Mutations in a minibinder against a Tepidimonas taiwanensis 3'-5' exoribonuclease

The site on this 3'-5' exoribonuclease from Tepidimonas taiwanensis posed a problem of mixed chemistry. Many aspartates and glutamates lay alongside a few basic residues and several hydrophobic ones. Hydrophobic side chains generally gain from being covered, whereas charged groups are costly to take out of water, and a binder had to accommodate both.

Target sequence: MRVFVDTEFTDFEQPRLISVGLVAEDGRTGYWELADGWRREQCSAFVVEDVLPLLDGTGMPRAHAGPAIAAWLGSAGEGSVHGVTLIADTDTDLRLLTDLVRPHWRGPGALDAQRLQWPANAMAARFEDLLKALLENEPRRHHALVDARALQRAVLQTEAEFRARR

Starting design, a 72-residue minibinder: RRPRRSFRKLRDYLYADFRVFRRRSGDPRKSGDARALLFFLLKKYYDGELSAAEVSRIFLRSKASGDFFLEV

Predicted starting complex, target first:
């Protein structure tokens, strides 16, 4: 089961996880905000201006979020012999999410993480165009769930278009 | 080249800092130097030559100092 990931975090120098958006390949969604492990003072100007205003303020402690996300991923992976593969376009998203979740992973199967890669430049170019179009006029851009939905849609649409050319 | 990386999120995170610098500086030449450095660093990230943390550190230190030239 592929699960498309977006996170928001404080900065790129010493990133601290703030929020997680997950969209499974079948369309199931999950969204979490963290109440601890980060502080406003650690946030870049971008995060303060464009990310924090989109939070709903119902964050949970990391100690609760890790198990909750692991259970959600386990449920999304039911019936998959290969377990769950987390997909993101940024390595930072994958590292922050796996650090939080992997200690609580109980299956089914493996919990793998893979940075989005395309086998052909034409697919990569089409994907970037689709993602840009989905996000360009999105009023809640930089919300982790909204951005994860855009990622999932852009990936699946790119794959469908290139499959149809067979 | 090595596997290319999307720099979209890194650019978005750092471009806000460039906009603040441009607004506070009021100097078109320094603003141009800052923008040129940012895109140079993003290309190095895209090519796999710098990490996201390194790009962020270099750009933010240059912004703080007001000196947008990499020393060789």
């Amino acid at each position: 089961m592929r699960v498309f990931v977006d996170t928001e975090f404080t900065d790129f120098e010493q990133p601290r996880l703030i929020s997680v958006g997950l969209v499974a390949e079948d369309g199931r969604t999950g969204y979490w905000e963290l109440a601890d492990g980060w502080r406003r003072e650690q946030c870049s100007a971008f995060v303060v201006e464009d990310v924090l205003p989109l939070l709903d303020g119902t964050g949970m402690p990391r100690a609760h979020a890790g198990p909750a996300i692991a259970a959600w991923l386990g449920s999304a992976g039911e019936g998959s012999v290969h377990g769950v593969t987390l997909i993101a376009d940024t390595d930072t998203d994958l590292r922050l999410l796996t650090d939080l979740v992997r200690p609580h992973w109980r299956g089914p199967g493996a919990l793998d993480a893979q940075r989005l890669q395309w086998p052909a430049n034409a697919m990569a170019a089409r994907f970037e165009d689709l993602l840009k179009a989905l996000l360009e006029n999105e009023p809640r851009r930089h919300h982790a769930l909204v951005d994860a939905r855009a990622l999932q849609r852009a990936v699946l649409q790119t794959e469908a278009e290139f499959r149809a050319r067979r | 080249r090595r596997p290319r990386r999307s720099f979209r999120k890194l650019r978005d995170y750092l471009y806000a800092d460039f906009r603040v610098f441009r607004r506070r500086s009021g100097d078109p030449r320094k603003s141009g130097d800052a923008r040129a450095l940012l895109f140079f660093l993003l290309k190095k990230y895209y090519d796999g030559e710098l990490s996201a943390a390194e790009v962020s550190r270099i750009f933010l230190r240059s912004k703080a100092s007001g000196d947008f030239f990499l020393e060789v």

All structures and binding effects described here were computed, and none was measured. A script chose each mutation and applied it to the best design so far, which also served as the reference.

The first design changed binder Arg8, in helix 1, to Ser. The arginine had formed a salt bridge with target Asp89 and rested against Leu131, close to the like charge of target Arg141. The mutation was predicted to disfavor complex formation. No reliable pose emerged, suggesting that the salt bridge and packing had outweighed any repulsion. Arg8 was kept.

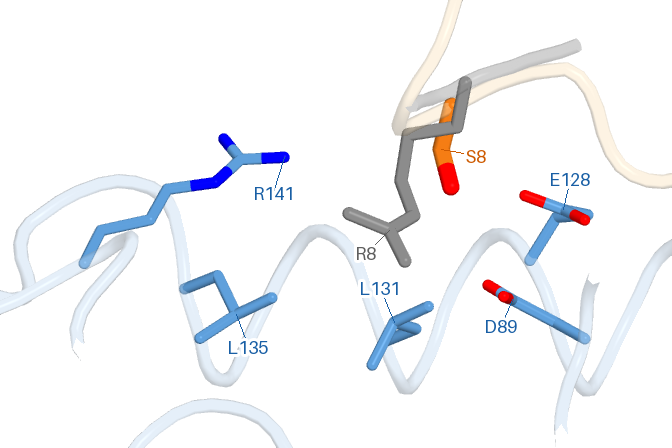
Binder Arg8 to Ser near target Asp89, Leu131 and Arg141, with the old side chain gray, the new one orange and target residues blue. Throughout, dashed lines are the polar contacts of just the one model drawn; the discussion ignores those that don't recur across predictions.

Binder Ala53, in helix 3, had only grazed target Phe12 and Glu13 before it was changed to Met. This mutation at the edge of the binding region had a roughly neutral influence on predicted binding. Methionine lay against target Glu13, but a hydrophobic chain probably gained little beside a charged residue, and alanine stayed.

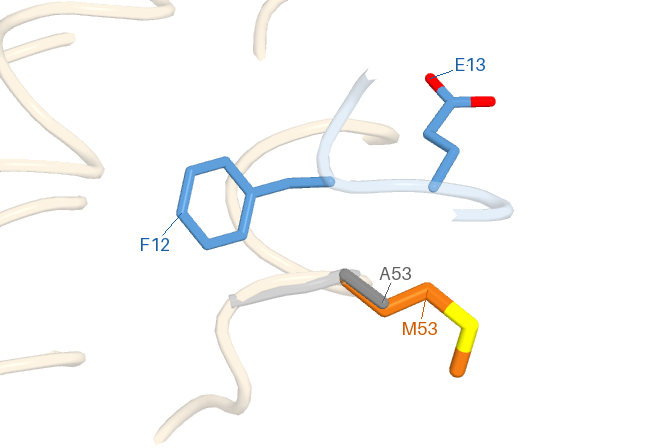
Binder Ala53 to Met beside target Phe12 and Glu13.

Binder Arg4 to Asn altered a loop residue that had made a backbone hydrogen bond to target Arg115. The mutation was worth a look because it left modelled binding about where it was. Asparagine barely reached that target arginine, so the hydrogen bond had probably contributed little. The starting design remained the reference.

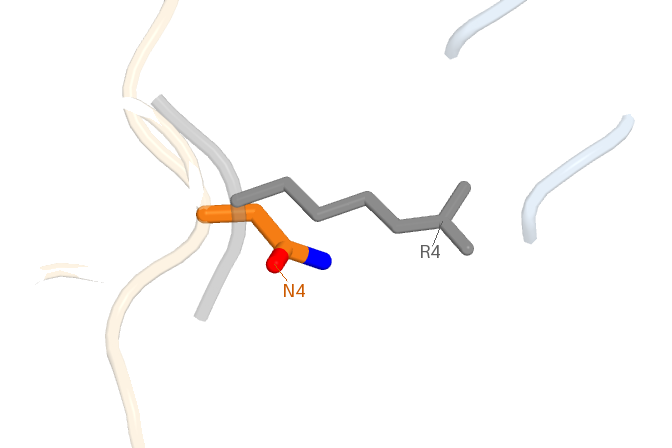
Binder Arg4 to Asn, with no target residue near enough to be drawn.

Binder Arg4 to Thr was evaluated next, replacing the same loop residue with its backbone bond to target Arg115. This design was predicted to bind far more strongly than the start. Threonine settled against target Glu128, and the pose shifted. Binder Arg2 gained packing and a salt bridge with target Asp129, and binder Arg5 paired with target Asp6. Meanwhile binder Arg8 let go of target Asp89 and Leu131, and binder Lys9 lost target Asp6.

Since asparagine had not helped, removing arginine was an unlikely explanation by itself. The short, branched threonine may have let the binder sit where its charges were better matched. This became the best design so far.

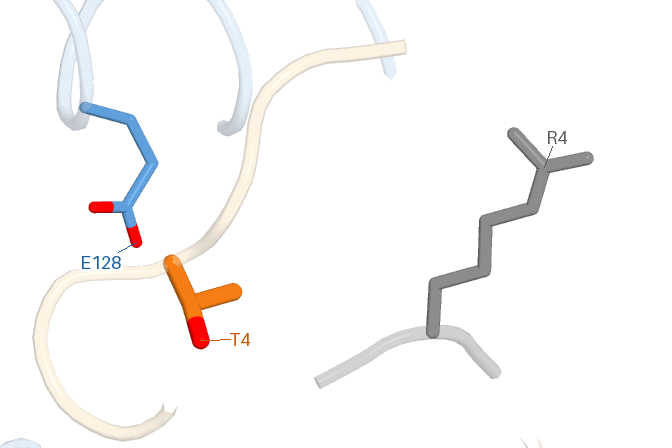
Binder Arg4 to Thr beside target Glu128, with the old binder laid onto the new pose.

Binder Asp12, which lay against target Phe46 from helix 1, was changed to Ala. Predicted affinity decreased sharply relative to the Thr4 design, and the binder could not be placed with confidence. Lost packing may have mattered, although that contact alone hardly explained so large an effect. Asp12 was retained.

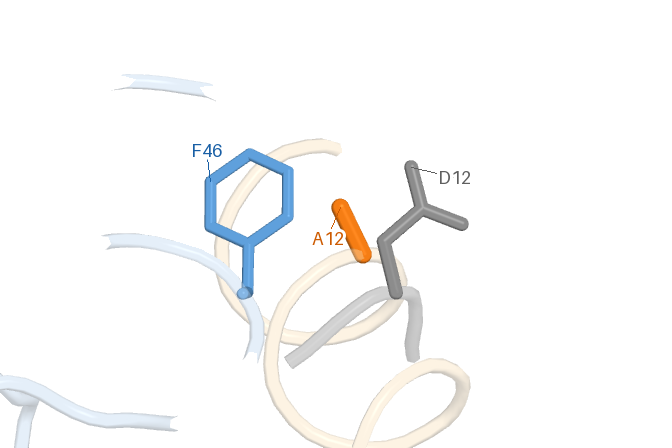
Binder Asp12 to Ala beside target Phe46.

Binder Ala16 to Gly removed a helix 1 methyl group that had touched target Ala45 and Phe46. In the model, this likely disfavored complex formation. Glycine scarcely reached target Phe46, binder Arg5 lost its salt bridge to target Asp89, and binder Tyr13 left target Ser44. New contacts from binder Lys9 to target Asp6, Thr7 and Phe9 did not compensate. Glycine probably cost both packing and helix stability, and it was not adopted.

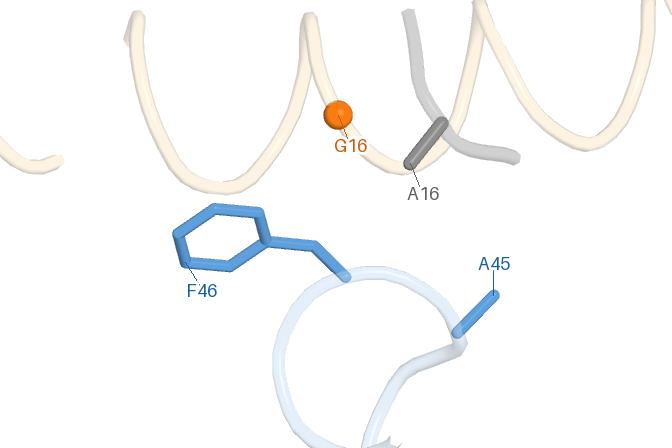
Binder Ala16 to Gly beside target Ala45 and Phe46.

Binder Lys9, in helix 1, was changed to Leu. In the best design so far it had paired with target Glu8 and leaned on Phe12. This mutation within the binding region was predicted to disfavor binding strongly, and it gave no dependable pose. Leucine could offer a hydrophobic surface but presumably left the glutamate without a partner. Lysine stayed.

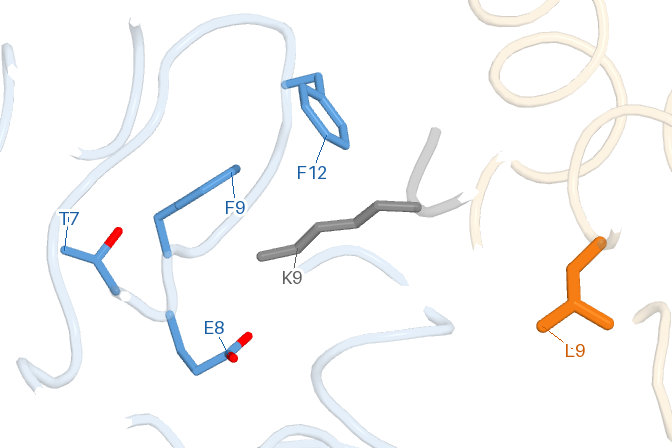
Binder Lys9 to Leu near target Glu8 and Phe12, with the variant laid onto the earlier design's pose.

Binder Ser56 to Thr added a methyl group to a helix 3 residue that had contacted target Phe12. The mutation merited a look because it improved predicted binding. Threonine rested against target Glu13 instead, while binder Tyr13 lost its contact with target Ser44. The slightly larger side chain may have fitted this target loop better, though the contacts did not settle the reason. The design with Thr4 and Thr56 became the best so far.

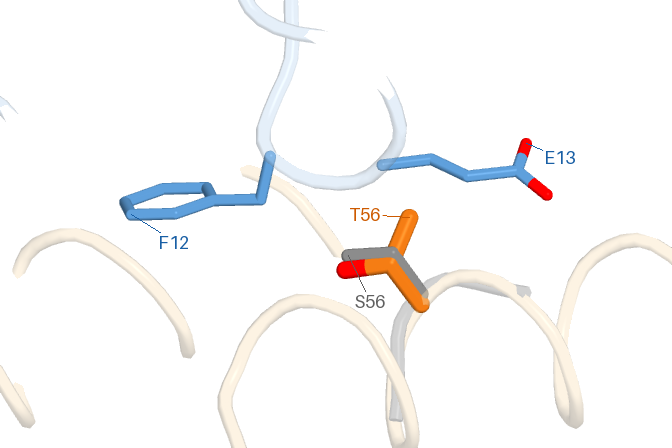
Binder Ser56 to Thr beside target Phe12 and Glu13.

The next design tested binder Arg5 to Ala, in helix 1. The arginine had formed salt bridges with target Asp6, Asp89 and Asp147, made a backbone hydrogen bond to target Glu128, and lain along target Leu131. This binder was expected to bind far more weakly than the best design so far. Its placement was uncertain, probably because the acidic cluster had lost its countercharge. Arg5 was kept.

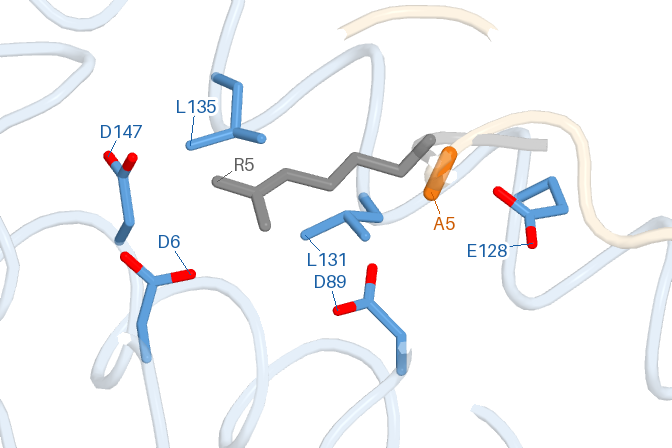
Binder Arg5 to Ala among target Asp6, Asp89 and Asp147, with the variant laid onto the earlier design's pose.

Binder Asp12 to Ala was tried again, now alongside Thr56, with the aspartate still touching target Phe46 beforehand. Computed affinity again fell steeply, and no trustworthy pose was found. The apparent need for aspartate over alanine therefore held in both backgrounds, and the mutation was dropped.

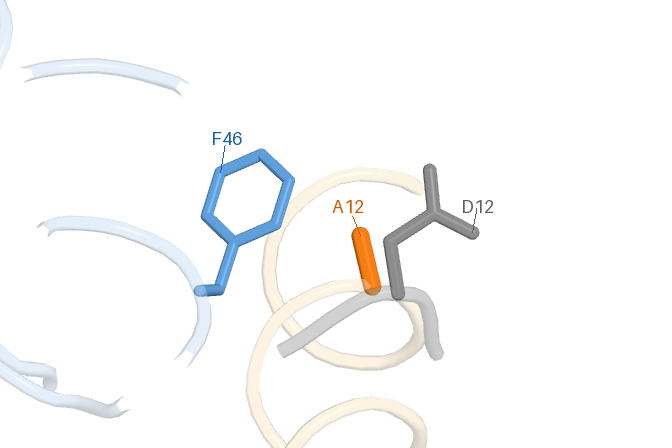
Binder Asp12 to Ala, shown with target Phe46.

Binder Asp17, a helix 1 residue that only brushed target Ala45, was changed to Ser. The prediction was that this disfavored complex formation. Serine made the same marginal contact, and binder Tyr13 regained target Ser44, so the contacts did not explain the decline. Asp17 stayed.

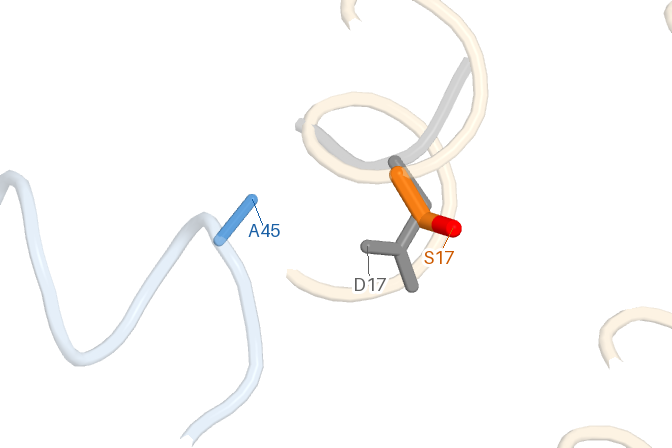
Binder Asp17 to Ser beside target Ala45.

Binder Arg5 to His returned to the residue that bridged target Asp6, Asp89 and Asp147. This change within the binding region heavily disfavored modelled binding and left the pose unresolved. Histidine is shorter than arginine and mostly uncharged at neutral pH, so, like alanine, it probably could not satisfy the aspartates. It was not carried forward.

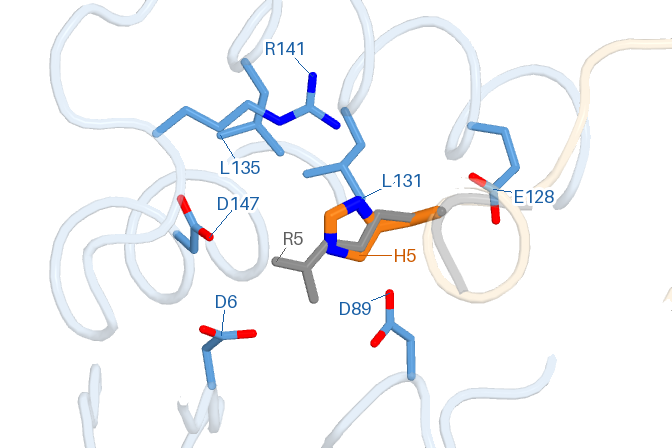
Binder Arg5 to His among target Asp6, Asp89, Leu131 and Asp147.

Binder Tyr13, in helix 1, had nestled against target Phe12, Phe46 and Val47 and was changed to His. The mutation was of interest because it impaired predicted binding. Histidine kept both phenylalanines and hydrogen-bonded to target Ser44, but lost Val47. The new bond apparently did not repay the use of a smaller, more polar ring on a hydrophobic patch, and tyrosine was retained.

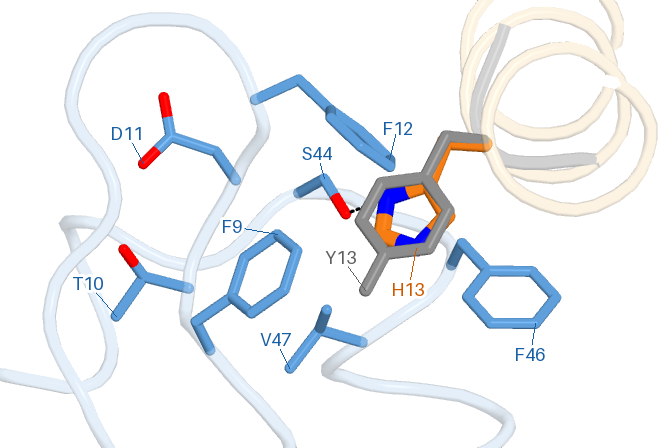
Binder Tyr13 to His near target Phe12, Ser44, Phe46 and Val47.

Binder Ala52 to Phe was evaluated at a helix 3 position that sat against target Phe12. This design was computed to bind much more weakly than the best so far, with no convincing pose. Although aromatic rings often pack well together, there was probably no room here for another. Alanine stayed.

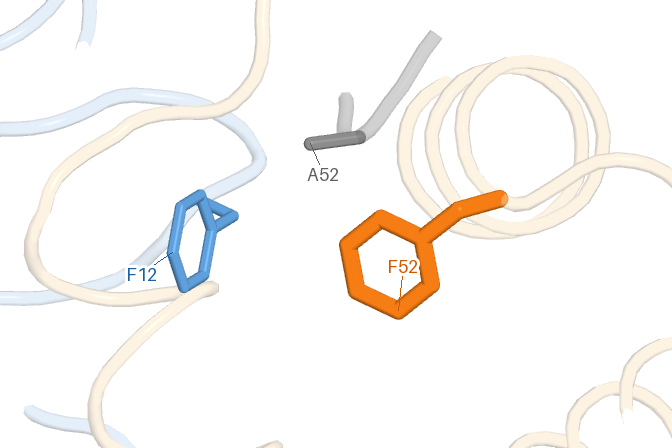
Binder Ala52 to Phe beside target Phe12, with the variant laid onto the earlier design's pose.

Binder Arg2 to Tyr replaced the loop residue that had packed and formed a salt bridge with target Asp129. Predicted affinity dropped greatly. Tyrosine found no lasting contact with the target, and binder Arg57 also lost its salt bridge to target Glu13. The charge pair at the loop may have helped hold the whole binder in position. Arg2 was kept.

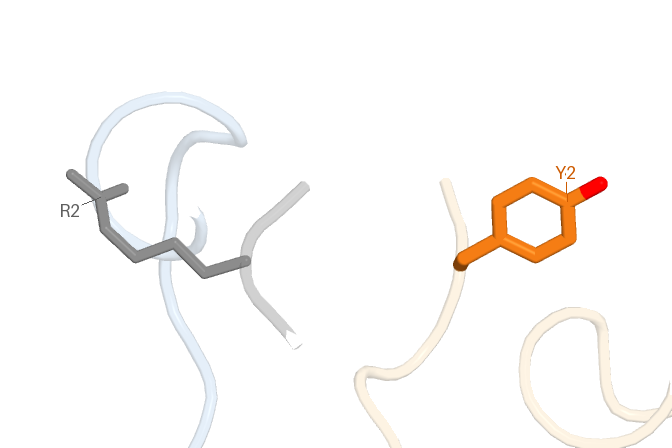
Binder Arg2 to Tyr, with the old binder laid onto the new pose and no target residue near enough to be drawn.

Binder Leu10, which met target Phe12 from helix 1, was changed to Asn. By the computation, this strongly disfavored complex formation. No clear binding position emerged, plausibly because a polar amide made a poor substitute for leucine against an aromatic ring. The mutation was set aside.

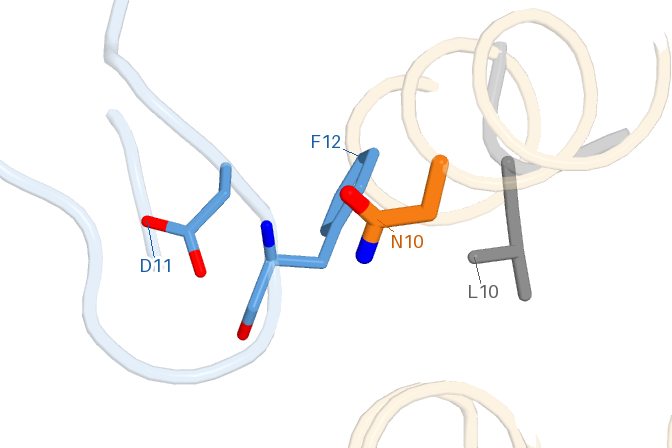
Binder Leu10 to Asn near target Asp11 and Phe12, with the variant laid onto the earlier design's pose.

Binder Arg57 to Val changed a helix 3 residue that had both lain against target Glu13 and paired with its charge. In this part of the binding region, the mutation was predicted to disfavor binding. Valine preserved the packing but not the salt bridge, which pointed to charge as the useful feature. Arginine remained.

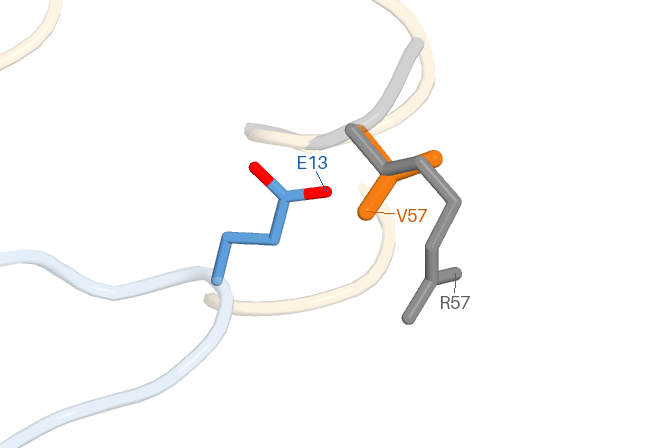
Binder Arg57 to Val beside target Glu13.

Binder Thr56, in contact with target Glu13, was changed to Leu. This deserved attention because it severely impaired modelled binding, leaving no credible pose. With serine tolerated and threonine preferred, leucine had probably exceeded the space beside the target loop. Thr56 was retained.

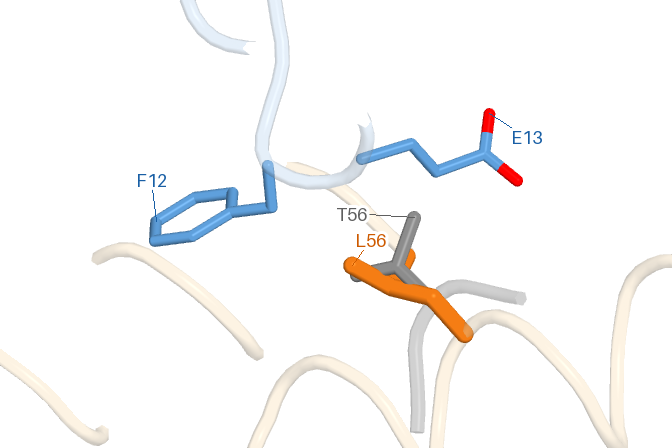
Binder Thr56 to Leu beside target Phe12 and Glu13.

Another design tested binder Ala52 to Trp, where the alanine methyl group had met target Phe12. This binder was predicted to bind far more weakly than the best design so far and could not be positioned reliably. As with phenylalanine, crowding was the likely cause, and alanine was kept.

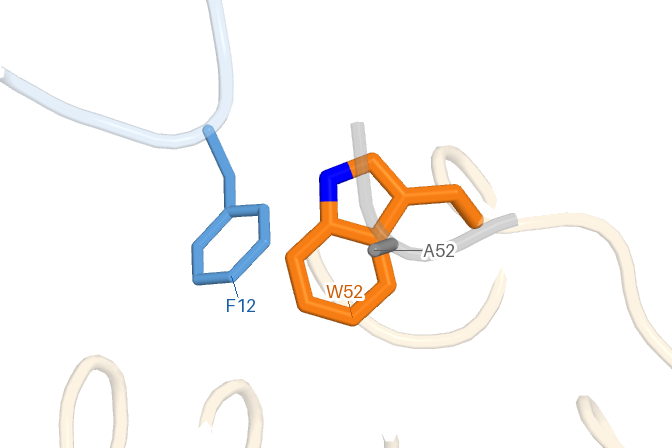
Binder Ala52 to Trp beside target Phe12, with the variant laid onto the earlier design's pose.

The best design overall carried Arg4 to Thr and Ser56 to Thr. It was predicted to bind far better than the start, and its interface was modelled with confidence.

Final sequence: RRPTRSFRKLRDYLYADFRVFRRRSGDPRKSGDARALLFFLLKKYYDGELSAAEVTRIFLRSKASGDFFLEV

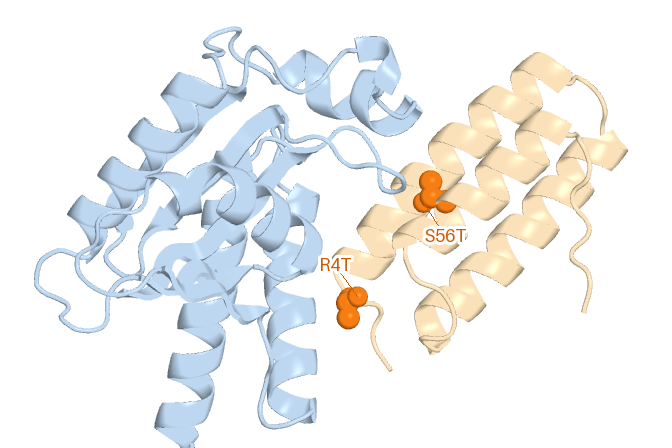
The final complex, with the target pale blue, the binder pale orange and the side chains that differ from the start as orange spheres.

Taken together, the predictions favored long, positively charged side chains opposite the target's acids. Binder Arg5 reached target Asp6, Asp89 and Asp147, binder Arg2 paired with target Asp129, binder Lys9 with target Glu8, and binder Arg57 with target Glu13. Binder Arg8, tested only in the starting pose, ended up paired with target Glu128. Over the hydrophobic patch of target Phe12, Phe46 and Val47, the predictions favored the binder's aliphatic Leu10, aromatic Tyr13 and small Ala16. They also preferred a compact, branched threonine at binder positions 4 and 56, with the larger gain at position 4.

The predictions argued against neutralizing those paired charges, putting more polar residues at binder positions 10 and 13, or placing glycine at 16. They also disfavored bulk at binder positions 52 and 56, where helix 3 approached target Phe12 and Glu13. Binder Asp12 and Asp17 were best left in place, although their contacts did not fully explain why.